The binder covered a largely helical surface of the regulatory protein RecX from Bacteroidaceae, where a nonpolar patch of alanine, leucine and valine lay among charged side chains. Nothing was measured at the bench: all structures and effects on binding were computed.

Target sequence: MAYISRAGGNAKKKLSESEAYTRLSALCAVAEYCTADMLKKMEKWELPEGAEERIMDRLKAEKFIDEQRYARAFVRDKFRYNHWGRKRIGLELGMKGIDKNVCLDALEEIDEEEYTSMLKQLIESKKKTVKGKTPYEVKMKLMRFAAGRGFEPAEISRCLDCGDIWEE

Starting minibinder, 87 residues: MDEAVRRIVDYIVEVVERLAELFPSDPEAARRLGAKLARRVREFLRRASPEERERLAELVEERLEGMTEEELEVIGEFLRGNPRLAR

Structure prediction before any mutation:
Amino acid sequence: MAYISRAGGNAKKKLSESEAYTRLSALCAVAEYCTADMLKKMEKWELPEGAEERIMDRLKAEKFIDEQRYARAFVRDKFRYNHWGRKRIGLELGMKGIDKNVCLDALEEIDEEEYTSMLKQLIESKKKTVKGKTPYEVKMKLMRFAAGRGFEPAEISRCLDCGDIWEE
Amino acid sequence: MDEAVRRIVDYIVEVVERLAELFPSDPEAARRLGAKLARRVREFLRRASPEERERLAELVEERLEGMTEEELEVIGEFLRGNPRLAR
Repeated sequence: MAYISRAGGNAKKKLSESEAYTRLSALCAVAEYCTADMLKKMEKWELPEGAEERIMDRLKAEKFIDEQRYARAFVRDKFRYNHWGRKRIGLELGMKGIDKNVCLDALEEIDEEEYTSMLKQLIESKKKTVKGKTPYEVKMKLMRFAAGRGFEPAEISRCLDCGDIWEE
Repeated sequence: MDEAVRRIVDYIVEVVERLAELFPSDPEAARRLGAKLARRVREFLRRASPEERERLAELVEERLEGMTEEELEVIGEFLRGNPRLAR
């Protein structure tokens, strides 16, 4: 611990530009981070004027940070492990400050057959527990469920209008 | 599984400490050990769940608080440019 700001109790640690870069690059060596992640981590430090921008430029130049790489990994993870639809994933990437075109490119990498299969699987599983007095009521509950996961209404409708889900 | 994550973190720390000692006296041996570290970490990350990767990142960040600048440079140097989470 090199330095401590003395304002108000819980002080920000003072770091040189070199020390901050070293710590951030070490983190990036074992995990993917976006620009916003790095800026947030730097908020806990007191840095020389202009150091944040220079550090970010350097992290990007050395490929410790690559927002396209980050977005692709995020999409793959959220789709495959959390079973999120594109709308939810895109919203989360946008909140991280990722450029819209980068987000769209990453989302396009989801295989369409895998996407449809995942949605169908989720709906079939949910259908086993949903209750309704009419087929229409059941369908609307399933639509709400899938929309909450971030799937597009058109994709959900196509899945629900296909006879496969209602067959054994 | 938190056990697999803790094992790889312990391995990273142990090897990094060894590299910091070894590099001044035997750079070639350090390079070989660093390559082995990089390979082991890549293998773990390739197979890890998102939960395991997030836990790894948390634990590594905690362990870095106690590391010397020389040790931190080792992590960056030997693991730099590794597309661990990209395909």

At the start, binder Leu45 and Val60 rested on target Val30, Leu64 on target Ala26 and Leu27, and Leu72 on target Thr22 and Arg23. Salt bridges joined binder Glu61 to target Lys41 and Lys44, and binder Arg53 to target Asp77. All swaps below were in the binder, and each design was built on the running best.

Design 1, p.Glu61Tyr + p.Leu85Ser, was expected to weaken the complex greatly. Tyr61 in helix 3 still met target Leu27 but gave up the salt bridges to Lys41 and Lys44. Binder position 85 made no lasting contact, so the lost charge pairing was the likelier cause.

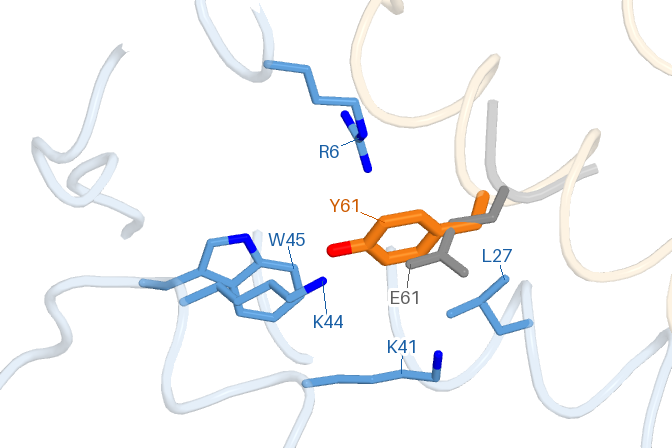
The p.Glu61Tyr swap, with the old side chain gray, the new one orange and target residues, including Leu27, Lys41 and Lys44, blue. Each close-up shows one of several predicted models, with close polar atoms joined by dashes; the text goes by what most predictions agree on, which may be fewer bonds.

Design 2, p.Glu65Gln + p.Glu73Leu + p.Arg84Leu, brought no predicted change from the running best. Leu73 in helix 4 reached target Thr22, and binder Glu69 no longer sat near the like charge of target Glu19, without evident benefit. Gln65 only grazed the target, and Leu84 stayed clear.

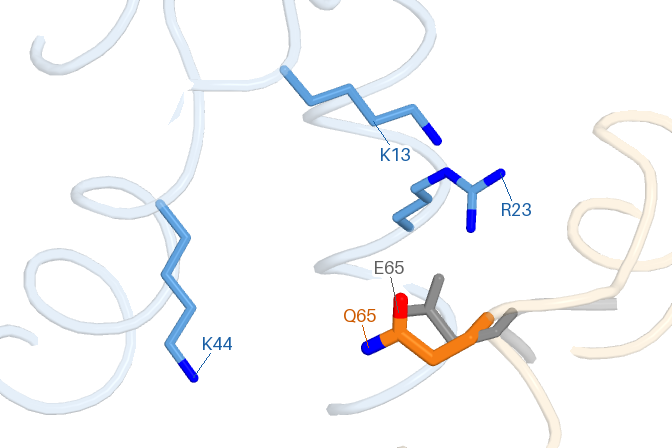
The p.Glu65Gln swap beside target Lys13, Arg23 and Lys44.

Adding p.Leu45Gln + p.Glu73Asp in design 3 made predicted binding little different. In helix 2, Gln45 traded nonpolar contact with target Val30 for a hydrogen bond to its backbone, perhaps an even exchange. Position 73 remained unengaged.

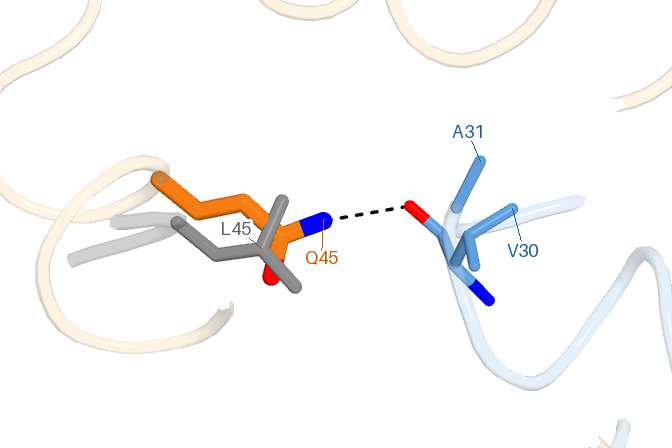
The p.Leu45Gln swap with target Val30 and Ala31.

Per the model, design 4, p.Val60Ser + p.Glu65Asp, probably left recognition of the target intact. Ser60 merely brushed target Val30, against which valine had packed, and Asp65 stayed marginal. The valine contact thus appeared dispensable, although binder Glu69 also drew away from target Glu19.

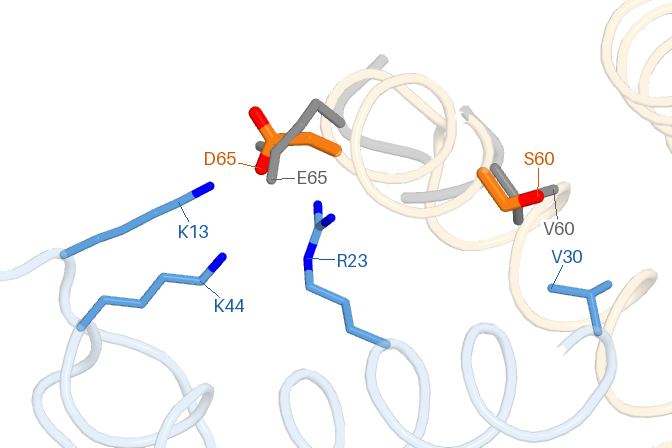
The p.Val60Ser + p.Glu65Asp swaps with target Lys13, Arg23, Val30 and Lys44.

Design 5, p.Glu61Asp + p.Leu72Met, was expected to leave the complex about as stable. The shorter Asp61 kept the salt bridge to target Lys41 but not Lys44, and Met72 preserved leucine's contacts. Binder Ala86 also gained a backbone hydrogen bond with target Ala29. Set beside design 1, this suggested that charge mattered more than length at position 61.

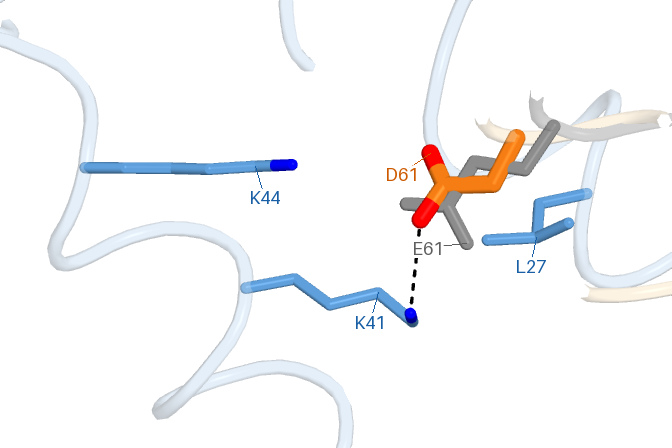
The p.Glu61Asp swap with target Leu27, Lys41 and Lys44.

Design 6, p.Arg53Glu + p.Leu64Phe, was a large predicted regression from the running best. The binder could not be placed reliably, leaving only the old contacts as a guide. Glu53 might have repelled target Asp77, and Phe64 might have been too bulky against target Ala26 and Leu27, but the effects could not be separated.

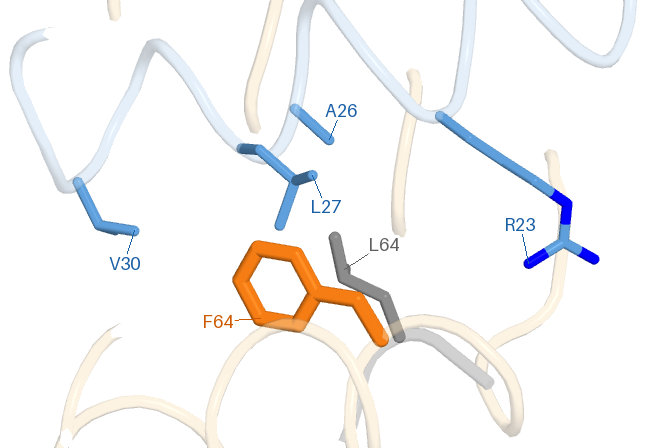
The p.Leu64Phe swap with target Arg23, Ala26, Leu27 and Val30.

With p.Gly76Glu + p.Arg80Leu added in design 7, computed binding was much the same. Both helix 4 positions joined the interface: Glu76 hydrogen-bonded to target Thr22, and Leu80 lay against target Ser25, Ala26, Ala29 and Phe64. The contacts did not explain why the wider coverage brought no gain.

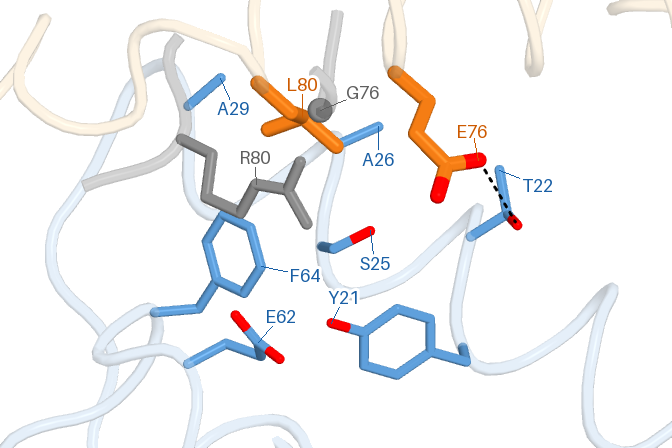
The p.Gly76Glu + p.Arg80Leu swaps near target Thr22, Ser25, Ala26, Ala29 and Phe64.

According to the model, design 8, p.Glu69Leu + p.Arg80Trp, probably did not alter recognition. Leu69 replaced the like-charge approach to target Glu19 with packing on Glu19 and Thr22. Trp80 hydrogen-bonded to the backbone of target Cys28 and touched Ala29 and Phe64. The binder also shifted, possibly offsetting these local gains.

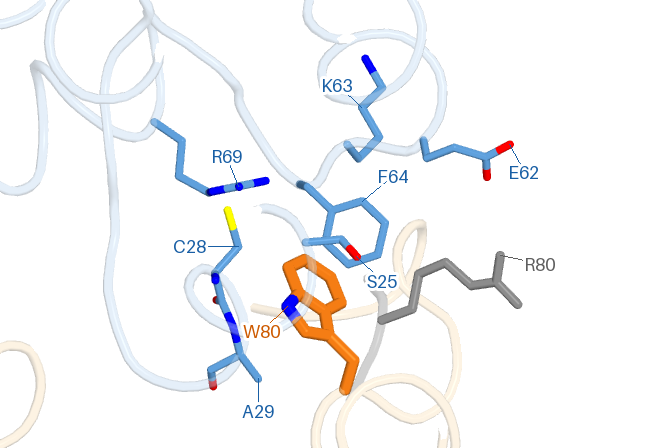
The p.Arg80Trp swap near target Cys28, Ala29 and Phe64.

Design 9, p.Pro50Arg + p.Glu69Tyr, was expected to weaken the complex. Arg50 kept proline's contacts with target Asp77 and Tyr81 and hydrogen-bonded to Asn82, but brought positive charge near target Lys78. Tyr69 met target Glu19 and hydrogen-bonded to Ser18. The new repulsion, or loss of a rigid proline at the start of helix 3, may have outweighed these bonds.

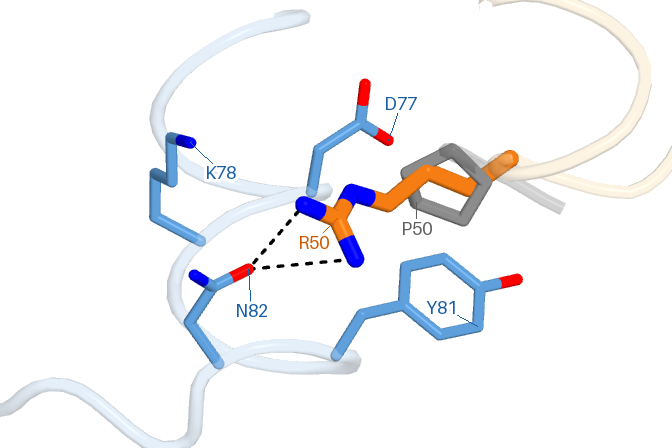
The p.Pro50Arg swap with target Asp77, Lys78, Tyr81 and Asn82.

Design 10, p.Ile75Leu + p.Gly76Ala + p.Phe78Tyr, was predicted to be level with the running best. Leu75 settled on target Ala26, which isoleucine had only skimmed, while Ala76 hardly reached the target and Tyr78 made no lasting contact. Helix 4 seemed to tolerate these conservative changes.

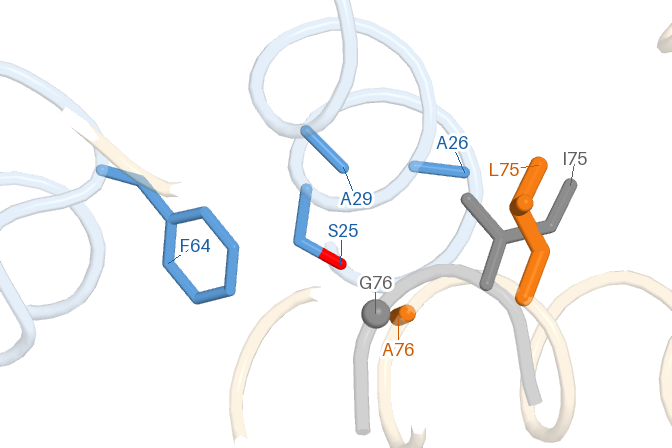
The p.Ile75Leu + p.Gly76Ala swaps with target Ser25, Ala26, Ala29 and Phe64.

Adding p.Pro24Glu + p.Ser49Thr + p.Ala86Asn in design 11 made predicted binding tighter, and all three swaps were carried forward. In the binder's C-terminal loop, where alanine had scarcely engaged, Asn86 formed a backbone-to-backbone hydrogen bond with target Ala29, rested on Val30 and hydrogen-bonded to the backbone of Ala31. Glu24 and Thr49 had no persistent contacts. Anchoring of the tail was a plausible explanation, though no swap was tested alone.

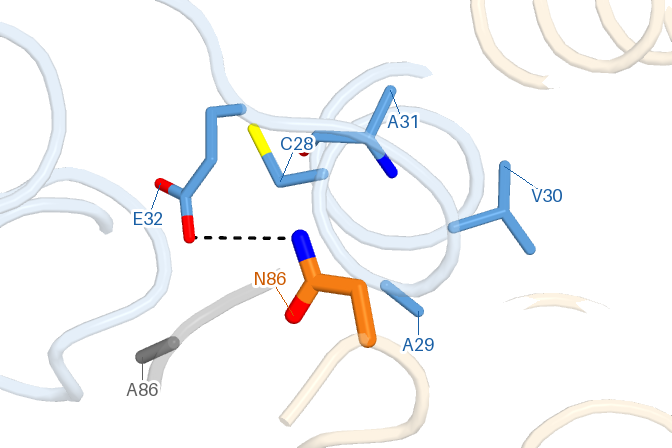
The p.Ala86Asn swap near target Ala29, Val30 and Ala31, with the old binder laid onto the new pose.

Per the model, design 12, p.Gly66Glu + p.Ile75Val, probably enhanced recognition, and it became the running best. Val75 touched target Thr22 as isoleucine had, and Glu66 stayed off the interface. Binder Asn86 left target Ala29 and Val30 and now lay by Glu62, Lys63, Phe64 and Arg69. The contacts did not clearly explain the gain, although replacing a flexible glycine may have steadied helix 3.

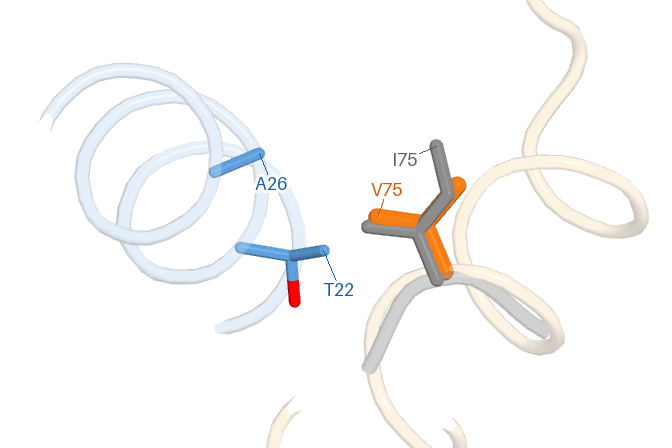
The p.Ile75Val swap with target Thr22 and Ala26.

Design 13, p.Val75Arg + p.Leu79Phe + p.Arg87Ala, was expected to weaken the complex severely. Arg75 lost contact with target Thr22, and the larger Phe79 met target Ala26 and Ala29 instead of Ser25 and Ala26. Ala87 forfeited the terminal salt bridge to target Glu32 and the packing against Arg69. Any of these changes could have contributed.

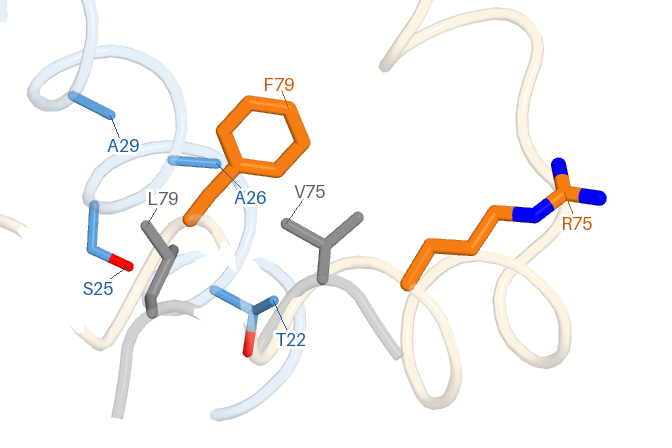
The p.Val75Arg + p.Leu79Phe swaps with target Thr22, Ser25, Ala26 and Ala29.

Design 14, p.Asp2Glu + p.Glu51Gly + p.Leu56Tyr, was computed to fall far behind the running best. Tyr56 still met target Val30, but the binder moved: its Leu45 left Val30 and its Val75 left Thr22, while its Arg80 gained a salt bridge to target Glu62. Positions 2 and 51 made no steady contact. The aromatic ring may have forced the shift, or glycine may have loosened helix 3.

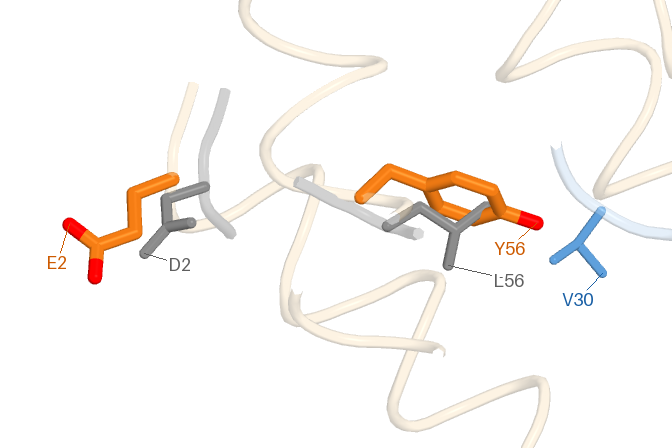
The p.Asp2Glu + p.Leu56Tyr swaps, with target Val30 drawn.

Adding p.Leu64Asp + p.Leu72Gln + p.Asn86Phe in design 15 made predicted binding far weaker, and no dependable arrangement of the complex emerged. The leucines had covered target Thr22, Arg23, Ala26 and Leu27, where polar replacements would presumably be costly to bury. Phe86 may also have disturbed the tail's hydrogen bonding.

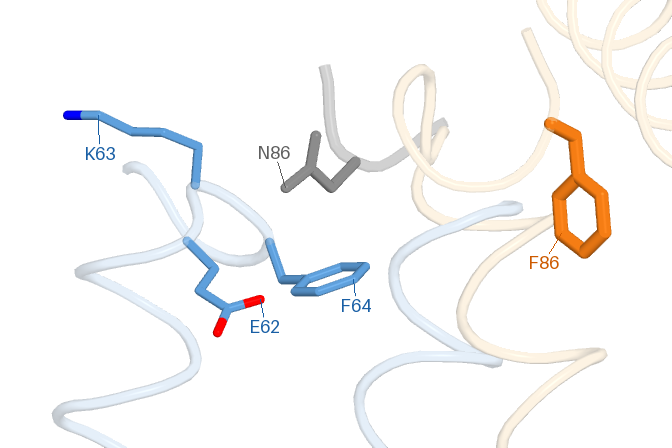
The p.Asn86Phe swap with target Glu62, Lys63 and Phe64, the variant laid onto the earlier design's pose.

The model indicated that design 16, p.Glu65Gln + p.Val75Ile + p.Leu79Phe, probably impaired recognition greatly. Gln65, tolerated in design 2, now removed a salt bridge that Glu65 had since formed with target Lys44. Ile75 only grazed target Thr22, and Phe79 spread over Ala26, Ala29 and Val30, while binder Leu56 lost its contact with Val30. Phe79 was shared with design 13, which hinted at crowding but did not isolate it.

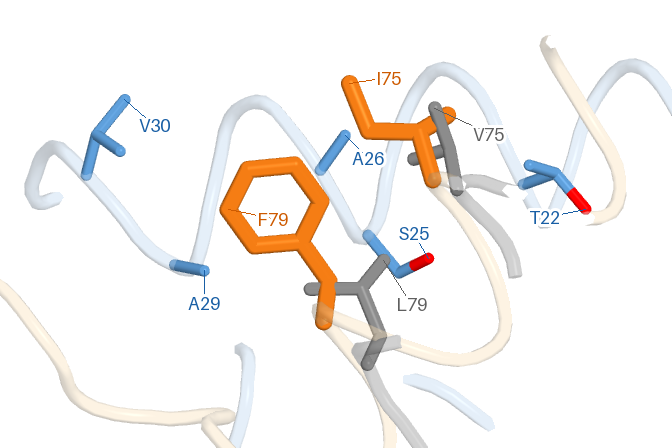
The p.Val75Ile + p.Leu79Phe swaps with target Thr22, Ser25, Ala26, Ala29 and Val30.

The best design overall by predicted binding was design 12, which carried p.Pro24Glu + p.Ser49Thr + p.Gly66Glu + p.Ile75Val + p.Ala86Asn and had a confidently modelled interface.

Its sequence: MDEAVRRIVDYIVEVVERLAELFESDPEAARRLGAKLARRVREFLRRATPEERERLAELVEERLEEMTEEELEVVGEFLRGNPRLNR

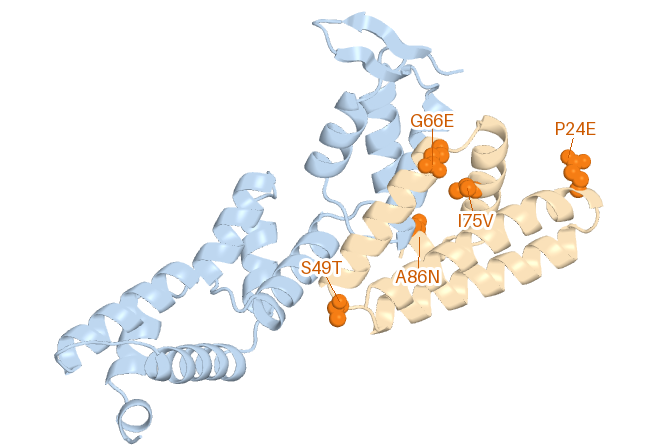
The whole final complex, with the target pale blue, the binder pale orange and side chains that differ from the start as orange spheres.

The predictions favored aliphatic side chains of moderate size along the target helix from Thr22 to Val30, supplied by binder Leu56, Leu64, Leu72, Val75 and Leu79. Methionine was tolerated at binder position 72, as were polar residues at 45 and 60. Around this patch they favored complementary charges: binder Arg53 facing target Asp77, acids at binder positions 61 and 65 facing target Lys41 and Lys44, and binder Arg87 facing target Glu32. Asn86, Glu66 and Val75 accompanied the gains, though always with other swaps. The predictions disfavored designs with aromatic rings at binder positions 56, 61, 64 or 79, polar or charged residues at 64, 72 or 75, arginine at 50, or loss of the arginine at 53 or 87, with the caveat that each was tested in combination. Extra contacts from binder positions 73, 76 and 80 brought no predicted advantage.